Engineer: The target is a late embryogenesis abundant protein from Fibrobacterota, possibly a single domain of it.

Target sequence: MKTEIAAICDAATDQGGKLNMLGVFDYIEANLPVVIPRCSIVFRIRYARSEIGKHQLRVTLENPFDDKEIFPPIETSVVFAPFPPAMDSAAVNLILNLNRFRVEKSGKYLLHLRIDEIVVDVTLPLYVRDLLPHEPDPKIS

Starting minibinder sequence: NDDYLDIEIQITFPYKKYPPEFLVLFSAAALALLQNDDDDDRKYEYEVDAYVIEDEGSNTVTFIIKIRIWDLSDDDE

Backbone model:
Amino acid sequence: MKTEIAAICDAATDQGGKLNMLGVFDYIEANLPVVIPRCSIVFRIRYARSEIGKHQLRVTLENPFDDKEIFPPIETSVVFAPFPPAMDSAAVNLILNLNRFRVEKSGKYLLHLRIDEIVVDVTLPLYVRDLLPHEPDPKIS
Amino acid sequence: NDDYLDIEIQITFPYKKYPPEFLVLFSAAALALLQNDDDDDRKYEYEVDAYVIEDEGSNTVTFIIKIRIWDLSDDDE
Repeated sequence: MKTEIAAICDAATDQGGKLNMLGVFDYIEANLPVVIPRCSIVFRIRYARSEIGKHQLRVTLENPFDDKEIFPPIETSVVFAPFPPAMDSAAVNLILNLNRFRVEKSGKYLLHLRIDEIVVDVTLPLYVRDLLPHEPDPKIS
Repeated sequence: NDDYLDIEIQITFPYKKYPPEFLVLFSAAALALLQNDDDDDRKYEYEVDAYVIEDEGSNTVTFIIKIRIWDLSDDDE
């Protein structure tokens, strides 16, 4: 089982198994706190015939501060479907659309996708910068 | 309270008629996992809707879970 695509973007659609992605990014610069009205997280996973069947999916978002999670871990079972005998593998498209995604502090956020614990283990960074941060005392001469 | 997050999960496979139990397992697993938070002090309220879209033109099936999450912890300030 292999990850072919992993990205954060402004929008994504699946058009009959064809994946469309608009505005792939890994960086936000805004006056915080900000509410992002909509963004999408996209994975395309290639699986072999031996991997048809039930798998465990886990999606988490780590924040740079320890006060609370932005959302609880999402854990679910997924069934990877059969495919025609002429193919030796197939792909599944996973689109997570986030609406009203609130970002309160600057830092490095880590988005994780895991399938069956370690069979797929993908991490996407998201860097967030406050346009008007409180400046620490400079150490320059 | 308007403080919520919406998550929509779309999973698209080549079209095959799934036995009905696959649909039930998918919906039940998603609901159960969202109710198992690991914070001893956290309160979440969830709205969950799940459905399937079949497209005969492309021979695909798409499983959709829509989740709305409110953090109802007693310190919302």

Analyst: Every structure and outcome here is a prediction, with no binding measurements behind it.

Engineer: The first mutant combines L5E and R42E in the binder. L5, on the first strand, rests against target F71, and loop residue R42 grazes target K68 and E69. How does it fare?

Analyst: It ranks lower than the start, which remains the baseline. Neither glutamate can be placed with confidence, so contacts offer no explanation. Replacing a hydrophobic side chain with a charge beside an aromatic ring could be costly, but R42E may also contribute.

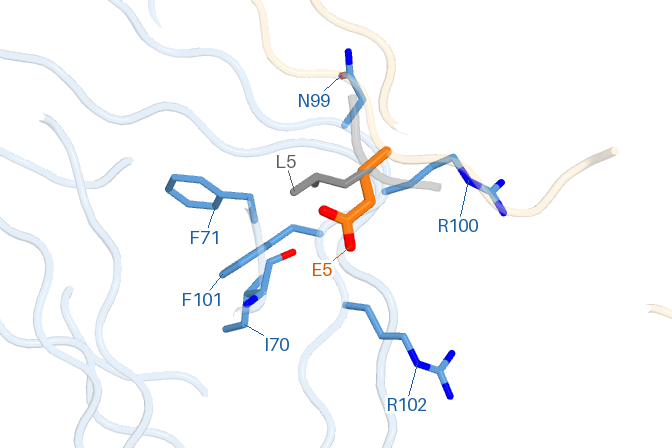
L5E near target F71, R100 and F101, with the old side chain gray, the new one orange and target residues blue. In every panel, a dashed line is a polar contact in that particular model; the discussion ignores those that don't recur across predictions.

Engineer: What about L5I alone, at that same contact with target F71?

Analyst: That is predicted to boost binding, and it becomes the baseline. I5 keeps target F71 and also reaches F101. Isoleucine's branched shape suits a strand, and it probably fits these aromatic rings better.

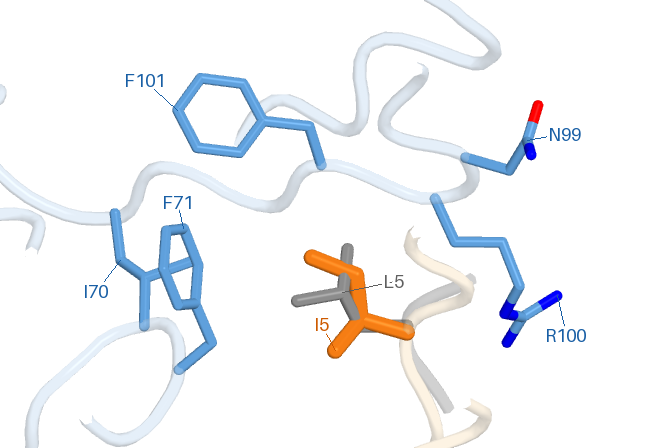
L5I with target F71 and F101.

Engineer: Now take P14L, S58D and I69L. Binder P14, ending the first strand, brushes target A90 and A91. Loop residue S58 lies against target G16, and I69, on the third strand, against target P72.

Analyst: The mutant ranks lower and is dropped. L14 meets target M87, while D58 and L69 keep the old partners. Elsewhere, binder I5 loses target F71 and F101, and binder Y46 loses target P72. Those losses may outweigh the gain, though no single mutation can be blamed.

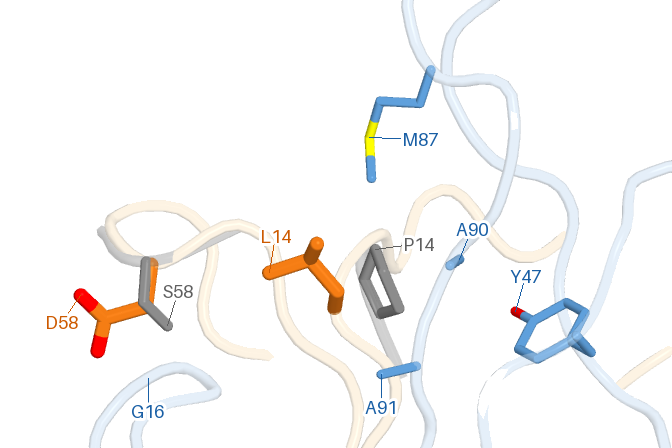
P14L and S58D with target G16, M87, A90 and A91.

Engineer: Suppose P14, with its light touch on target A90 and A91, becomes arginine, alongside S27N in the helix, where serine has no steady target contact.

Analyst: P14R with S27N ranks higher, so both join I5 in the baseline. Neither new side chain holds a steady contact with the target, leaving the gain unexplained and the credit undivided.

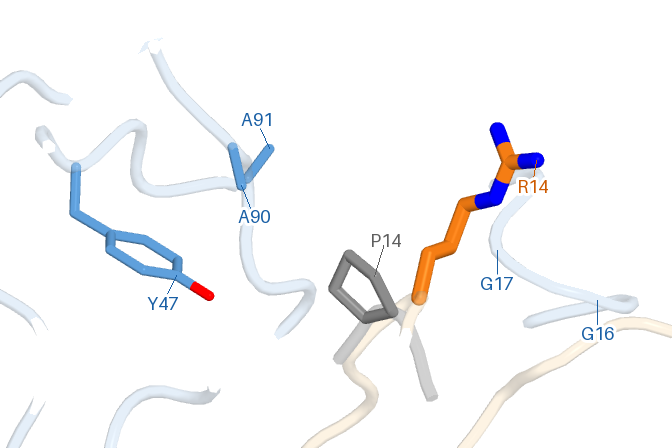
P14R near target Y47, A90 and A91.

Engineer: Binder E8, on the first strand, hydrogen-bonds to target N97 through both backbone and side chain. What does E8D do?

Analyst: Its rank is about the same, and E8 stays. The shorter aspartate keeps the backbone pairing but loses the side-chain bond, which suggests that bond adds little.

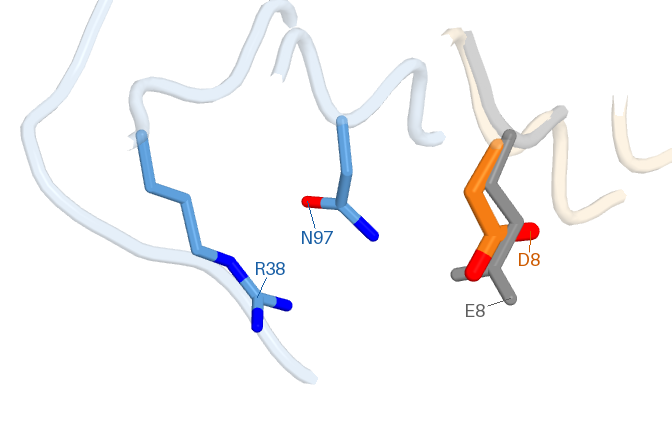
E8D with target R38 and N97.

Engineer: And S73A, in a binder loop with no lasting target contact?

Analyst: Predicted binding is essentially unchanged, so the baseline stands. A73 only skims target K68, probably too lightly to matter.

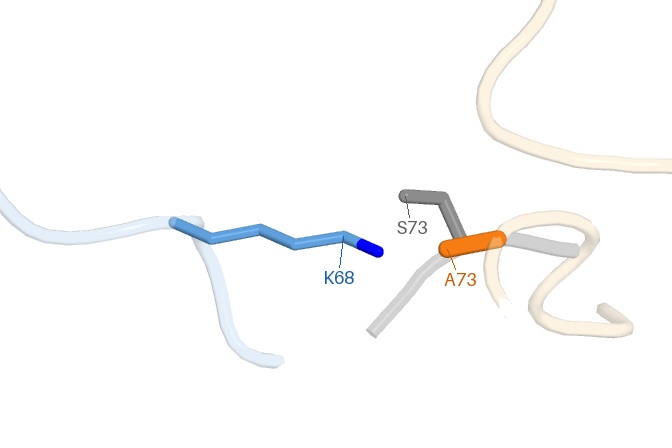
S73A near target K68.

Engineer: Binder D2, in the opening loop, makes a hydrogen bond to target R100 through the backbone. How about D2E?

Analyst: It ranks level with the baseline and is not kept. E2 preserves both the bond and the negative charge, so the extra length seems unimportant.

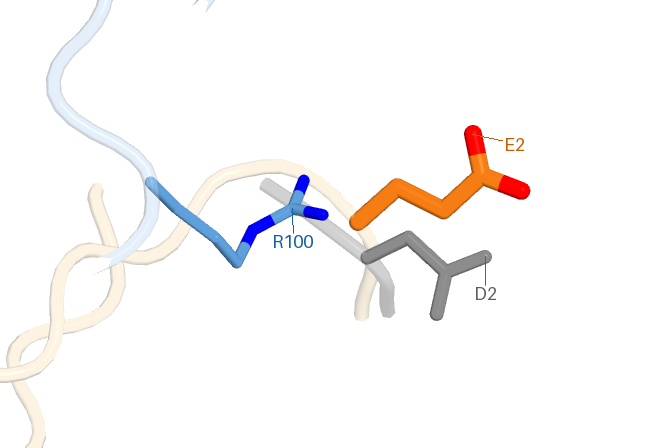
D2E with target R100.

Engineer: In the baseline, L33 of the binder's helix leans on target I74 and E75. What happens with L33N?

Analyst: The ranking hardly moves, and leucine stays. N33 has no steady target contact, so the leucine's packing apparently contributes little.

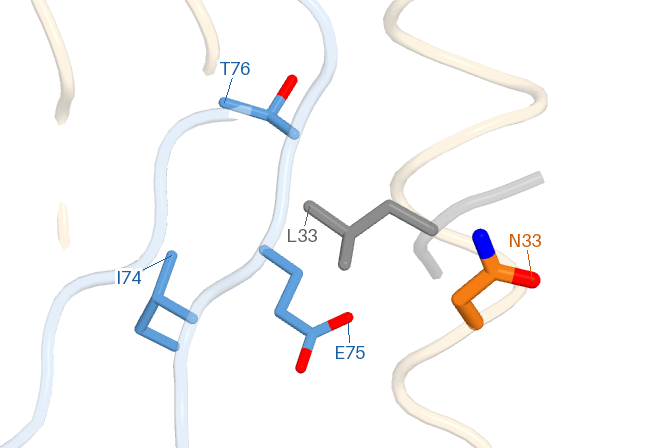
L33N near target I74, E75 and T76.

Engineer: And L33A, shortening that same side chain beside target I74 and E75?

Analyst: This also ties with the baseline and is set aside. A33 sits against target E75 and T76. A large side chain looks unnecessary here.

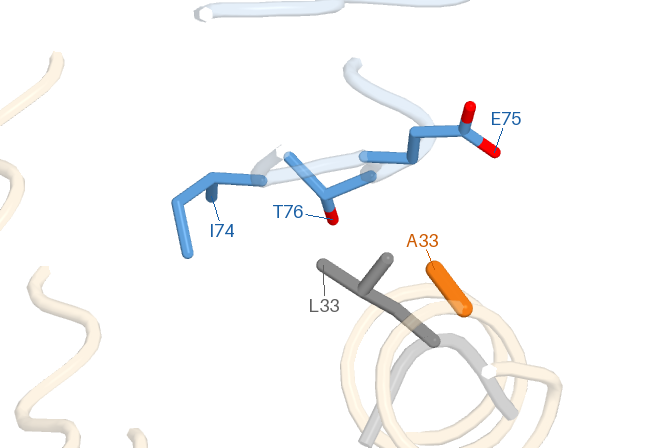
L33A with target I74, E75 and T76.

Engineer: Consider L33R with F26Y and D76L. Binder L33 touches target I74 and E75, while F26 in the helix and D76 in the tail have no steady partner on the target.

Analyst: There is no clear predicted change, and none is carried forward. None of the new residues engages the target steadily. Even with target E75 nearby, arginine forms no lasting salt bridge.

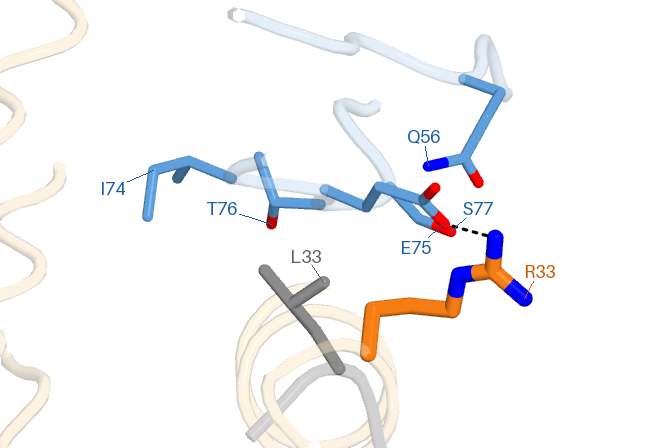
L33R near target I74, E75 and T76.

Engineer: What about I5R with Y44W? Binder I5 contacts target F71, and Y44, on the second strand, contacts target P72.

Analyst: The pair ranks about the same, leaving the baseline in place. R5 hydrogen-bonds to the backbone of target I70, the larger W44 spreads over target E69, I70, F71 and P72, and binder I9 gains target I74. These may offset the loss of isoleucine's packing, so position 5 need not always be hydrophobic.

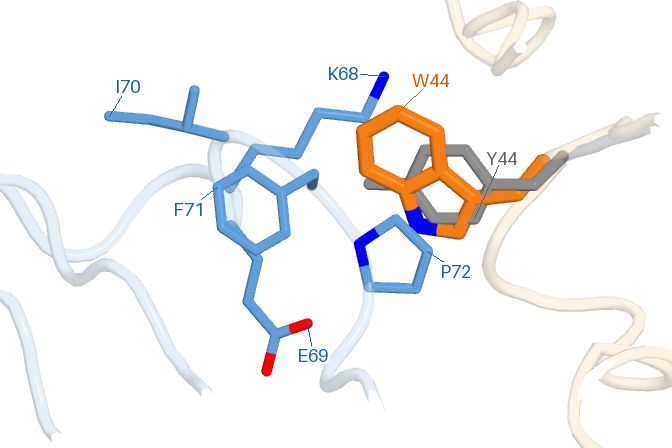
Y44W with target E69, I70, F71 and P72.

Engineer: D6H, Q10L and I11L all lie on the binder's first strand. D6 pairs backbones with target N99 and packs against it, Q10 pairs with target I95, and I11 nestles against target V78 and L94.

Analyst: Together they are predicted to diminish binding and are discarded. Yet H6 and L10 keep the old contacts, and L11 even adds target V92, so the contacts don't explain it. Leucine may suit this strand less well than isoleucine, but that mutation is not isolated.

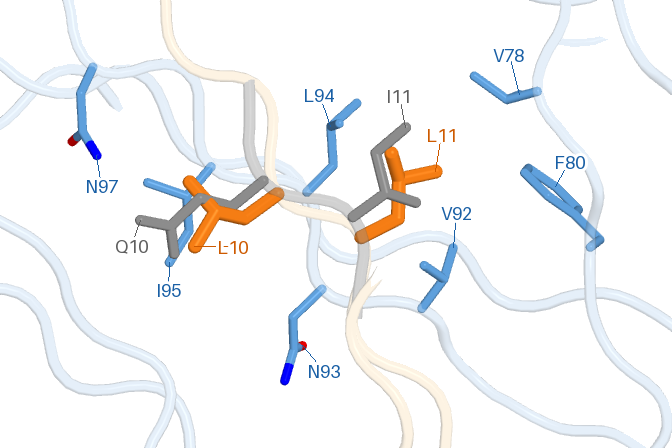
I11L and Q10L with target V78, V92, L94 and I95.

Engineer: How about D6Q, F26W and S58N? Binder D6 pairs with and packs against target N99, F26 has no steady target contact, and S58 sits by target G16.

Analyst: This one ranks lower, so the baseline holds. Q6 keeps the backbone bond but stops packing on target N99. W26 reaches target T76 and V78, N58 stays by G16, and binder R42 comes against target K68. That meeting of like charges could hurt, but the cause is unclear. Added contacts evidently don't guarantee a higher rank.

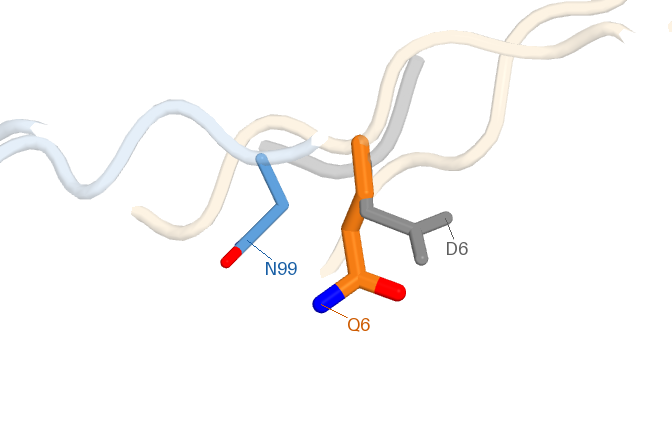
D6Q with target N99.

Engineer: Take I9P, L33V and D71N. Binder I9, in the middle of the first strand, packs against target L96, and L33 against target I74 and E75. D71, on the third strand, now has no steady target contact.

Analyst: Predicted binding diminishes, and the mutant is dropped. P9 only grazes target I95 and L96, V33 barely reaches E75, and N71 stays uninvolved. Along the strand, binder E8 loses its side-chain bond to target N97, I11 trades target V78 for V92, and T12 loses its backbone pairing with target N93, although Q10 gains side-chain contacts with target I95 and N97. Proline is the likeliest cause, since it lacks a backbone NH and distorts strands, while position 33 has tolerated other changes.

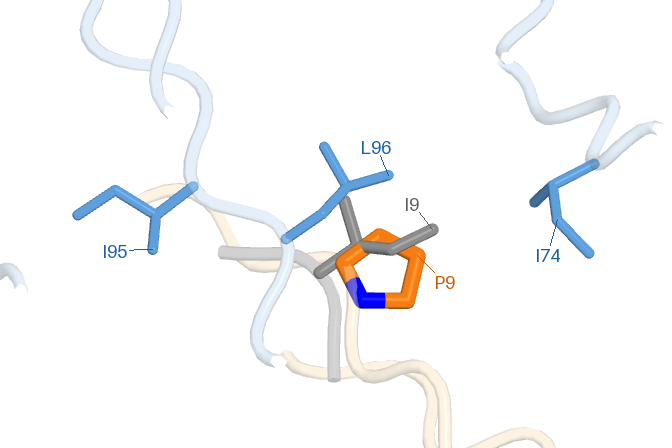
I9P with target I74, I95 and L96.

Engineer: What if Y46H accompanies S73A? Binder Y46, on the second strand, touches target P72, and S73 has no steady contact.

Analyst: The result is on a par with the baseline, and neither is kept. Neither H46 nor A73 holds on to the target. As S73A alone is neutral, the tyrosine's contact looks dispensable.

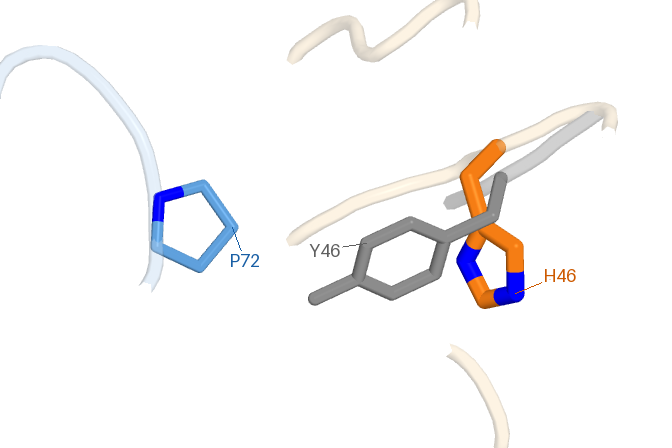
Y46H near target P72.

Engineer: A30, in the binder's helix, makes no steady target contact. What does A30I do?

Analyst: It leaves the rank about where it is, and alanine stays. I30 just brushes target E75 and T76, and binder R42 meets target K68. The added bulk probably buries too little surface to help.

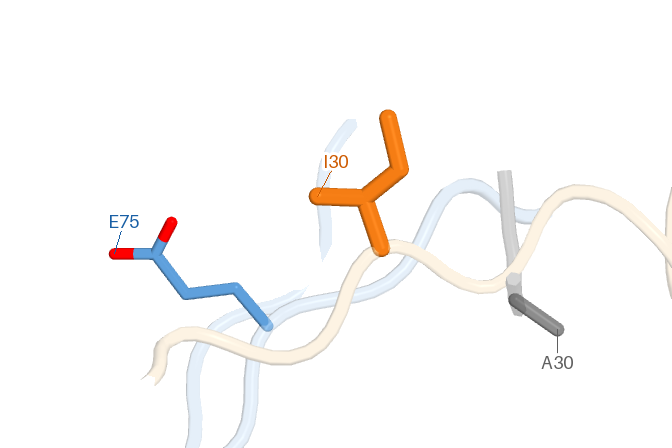
A30I near target E75, with the old binder laid onto the new pose.

Engineer: Now I5T, Q10Y and F22I. Binder I5 touches target F71, Q10 pairs backbones with target I95, and F22, in the helix, rests on target V79.

Analyst: The mutant ranks much like the baseline, which is retained. T5 swaps packing for a hydrogen bond to the backbone of target R100, while Y10 and I22 keep the old contacts. Binder Y44 gains a bond to the backbone of target E69, and binder E8 loses its side-chain bond to target N97. The gains and losses may cancel.

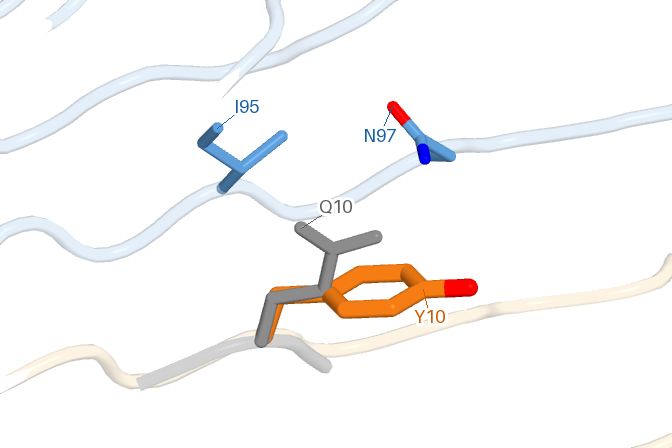
Q10Y with target I95 and N97.

Engineer: What about P19I, L25G and L34Y? Binder P19 and L34 lie in the loops flanking the helix and L25 within it, and none has a steady target contact.

Analyst: The mutant ranks far higher and becomes the baseline. The binder shifts its pose: I19 settles on target A81, Y34 lies against target E75, and binder Y18 gains target F83, P84 and P85. G25 makes no steady contact. Aromatic rings pack well against prolines, so covering that nonpolar loop plausibly helps. Removing a proline and adding a glycine may free the helix region to move, but no mutation can be credited separately.

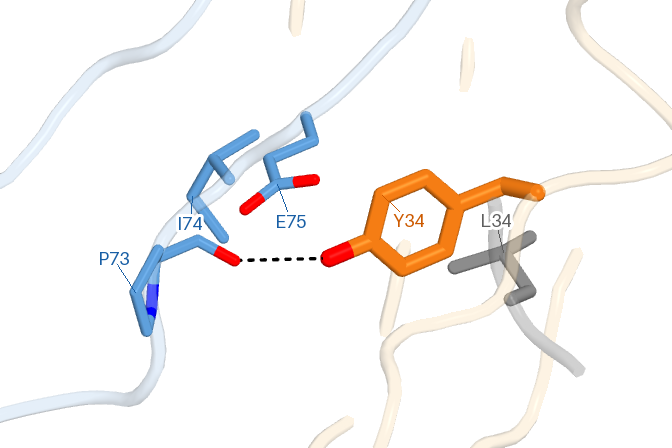
L34Y with target P73, I74 and E75.

Engineer: Which design is best overall?

Analyst: That last one. It carries L5I, P14R, P19I, L25G, S27N and L34Y, ranks far higher than the start, and has a confidently predicted interface.

Final sequence: NDDYIDIEIQITFRYKKYIPEFLVGFNAAALALYQNDDDDDRKYEYEVDAYVIEDEGSNTVTFIIKIRIWDLSDDDE

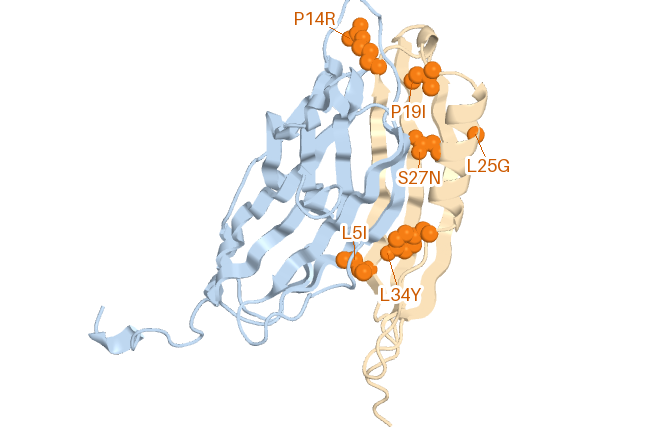
The whole final complex, with the target pale blue, the binder pale orange and side chains that differ from the start as orange spheres.

Engineer: What does this target want from a binder?

Analyst: The predictions favor an unbroken strand, with binder positions 6, 8, 10 and 12 pairing backbones with target N99, N97, I95 and N93. The side chains between them are hydrophobic: I7 meets target F71, I74 and L98, I9 meets L96, I11 meets V78 and L94, and F13 reaches a patch around F80 and V92. At binder position 5, isoleucine is favored over leucine, though polar residues are tolerated in some combinations.

The best model also lays binder Y15 and Y18 over the target loop around F83 and P84. Nonpolar binder residues I19, L23, F26 and L31 cover target A81, V79 and T76, binder N27 bonds to the backbone of target V79, and binder Y34 rests on target E75. Binder Y44 and I69 cover target P72. Many of these are never varied alone, so their individual worth is uncertain.

Binder positions 2, 30, 33 and 73 look tolerant, at least before the pose shifts. The predictions argue against proline within the pairing strand and against combining glutamates at binder positions 5 and 42. They also suggest caution with aspartate 6, since both mutants that replace it rank lower, albeit alongside other mutations.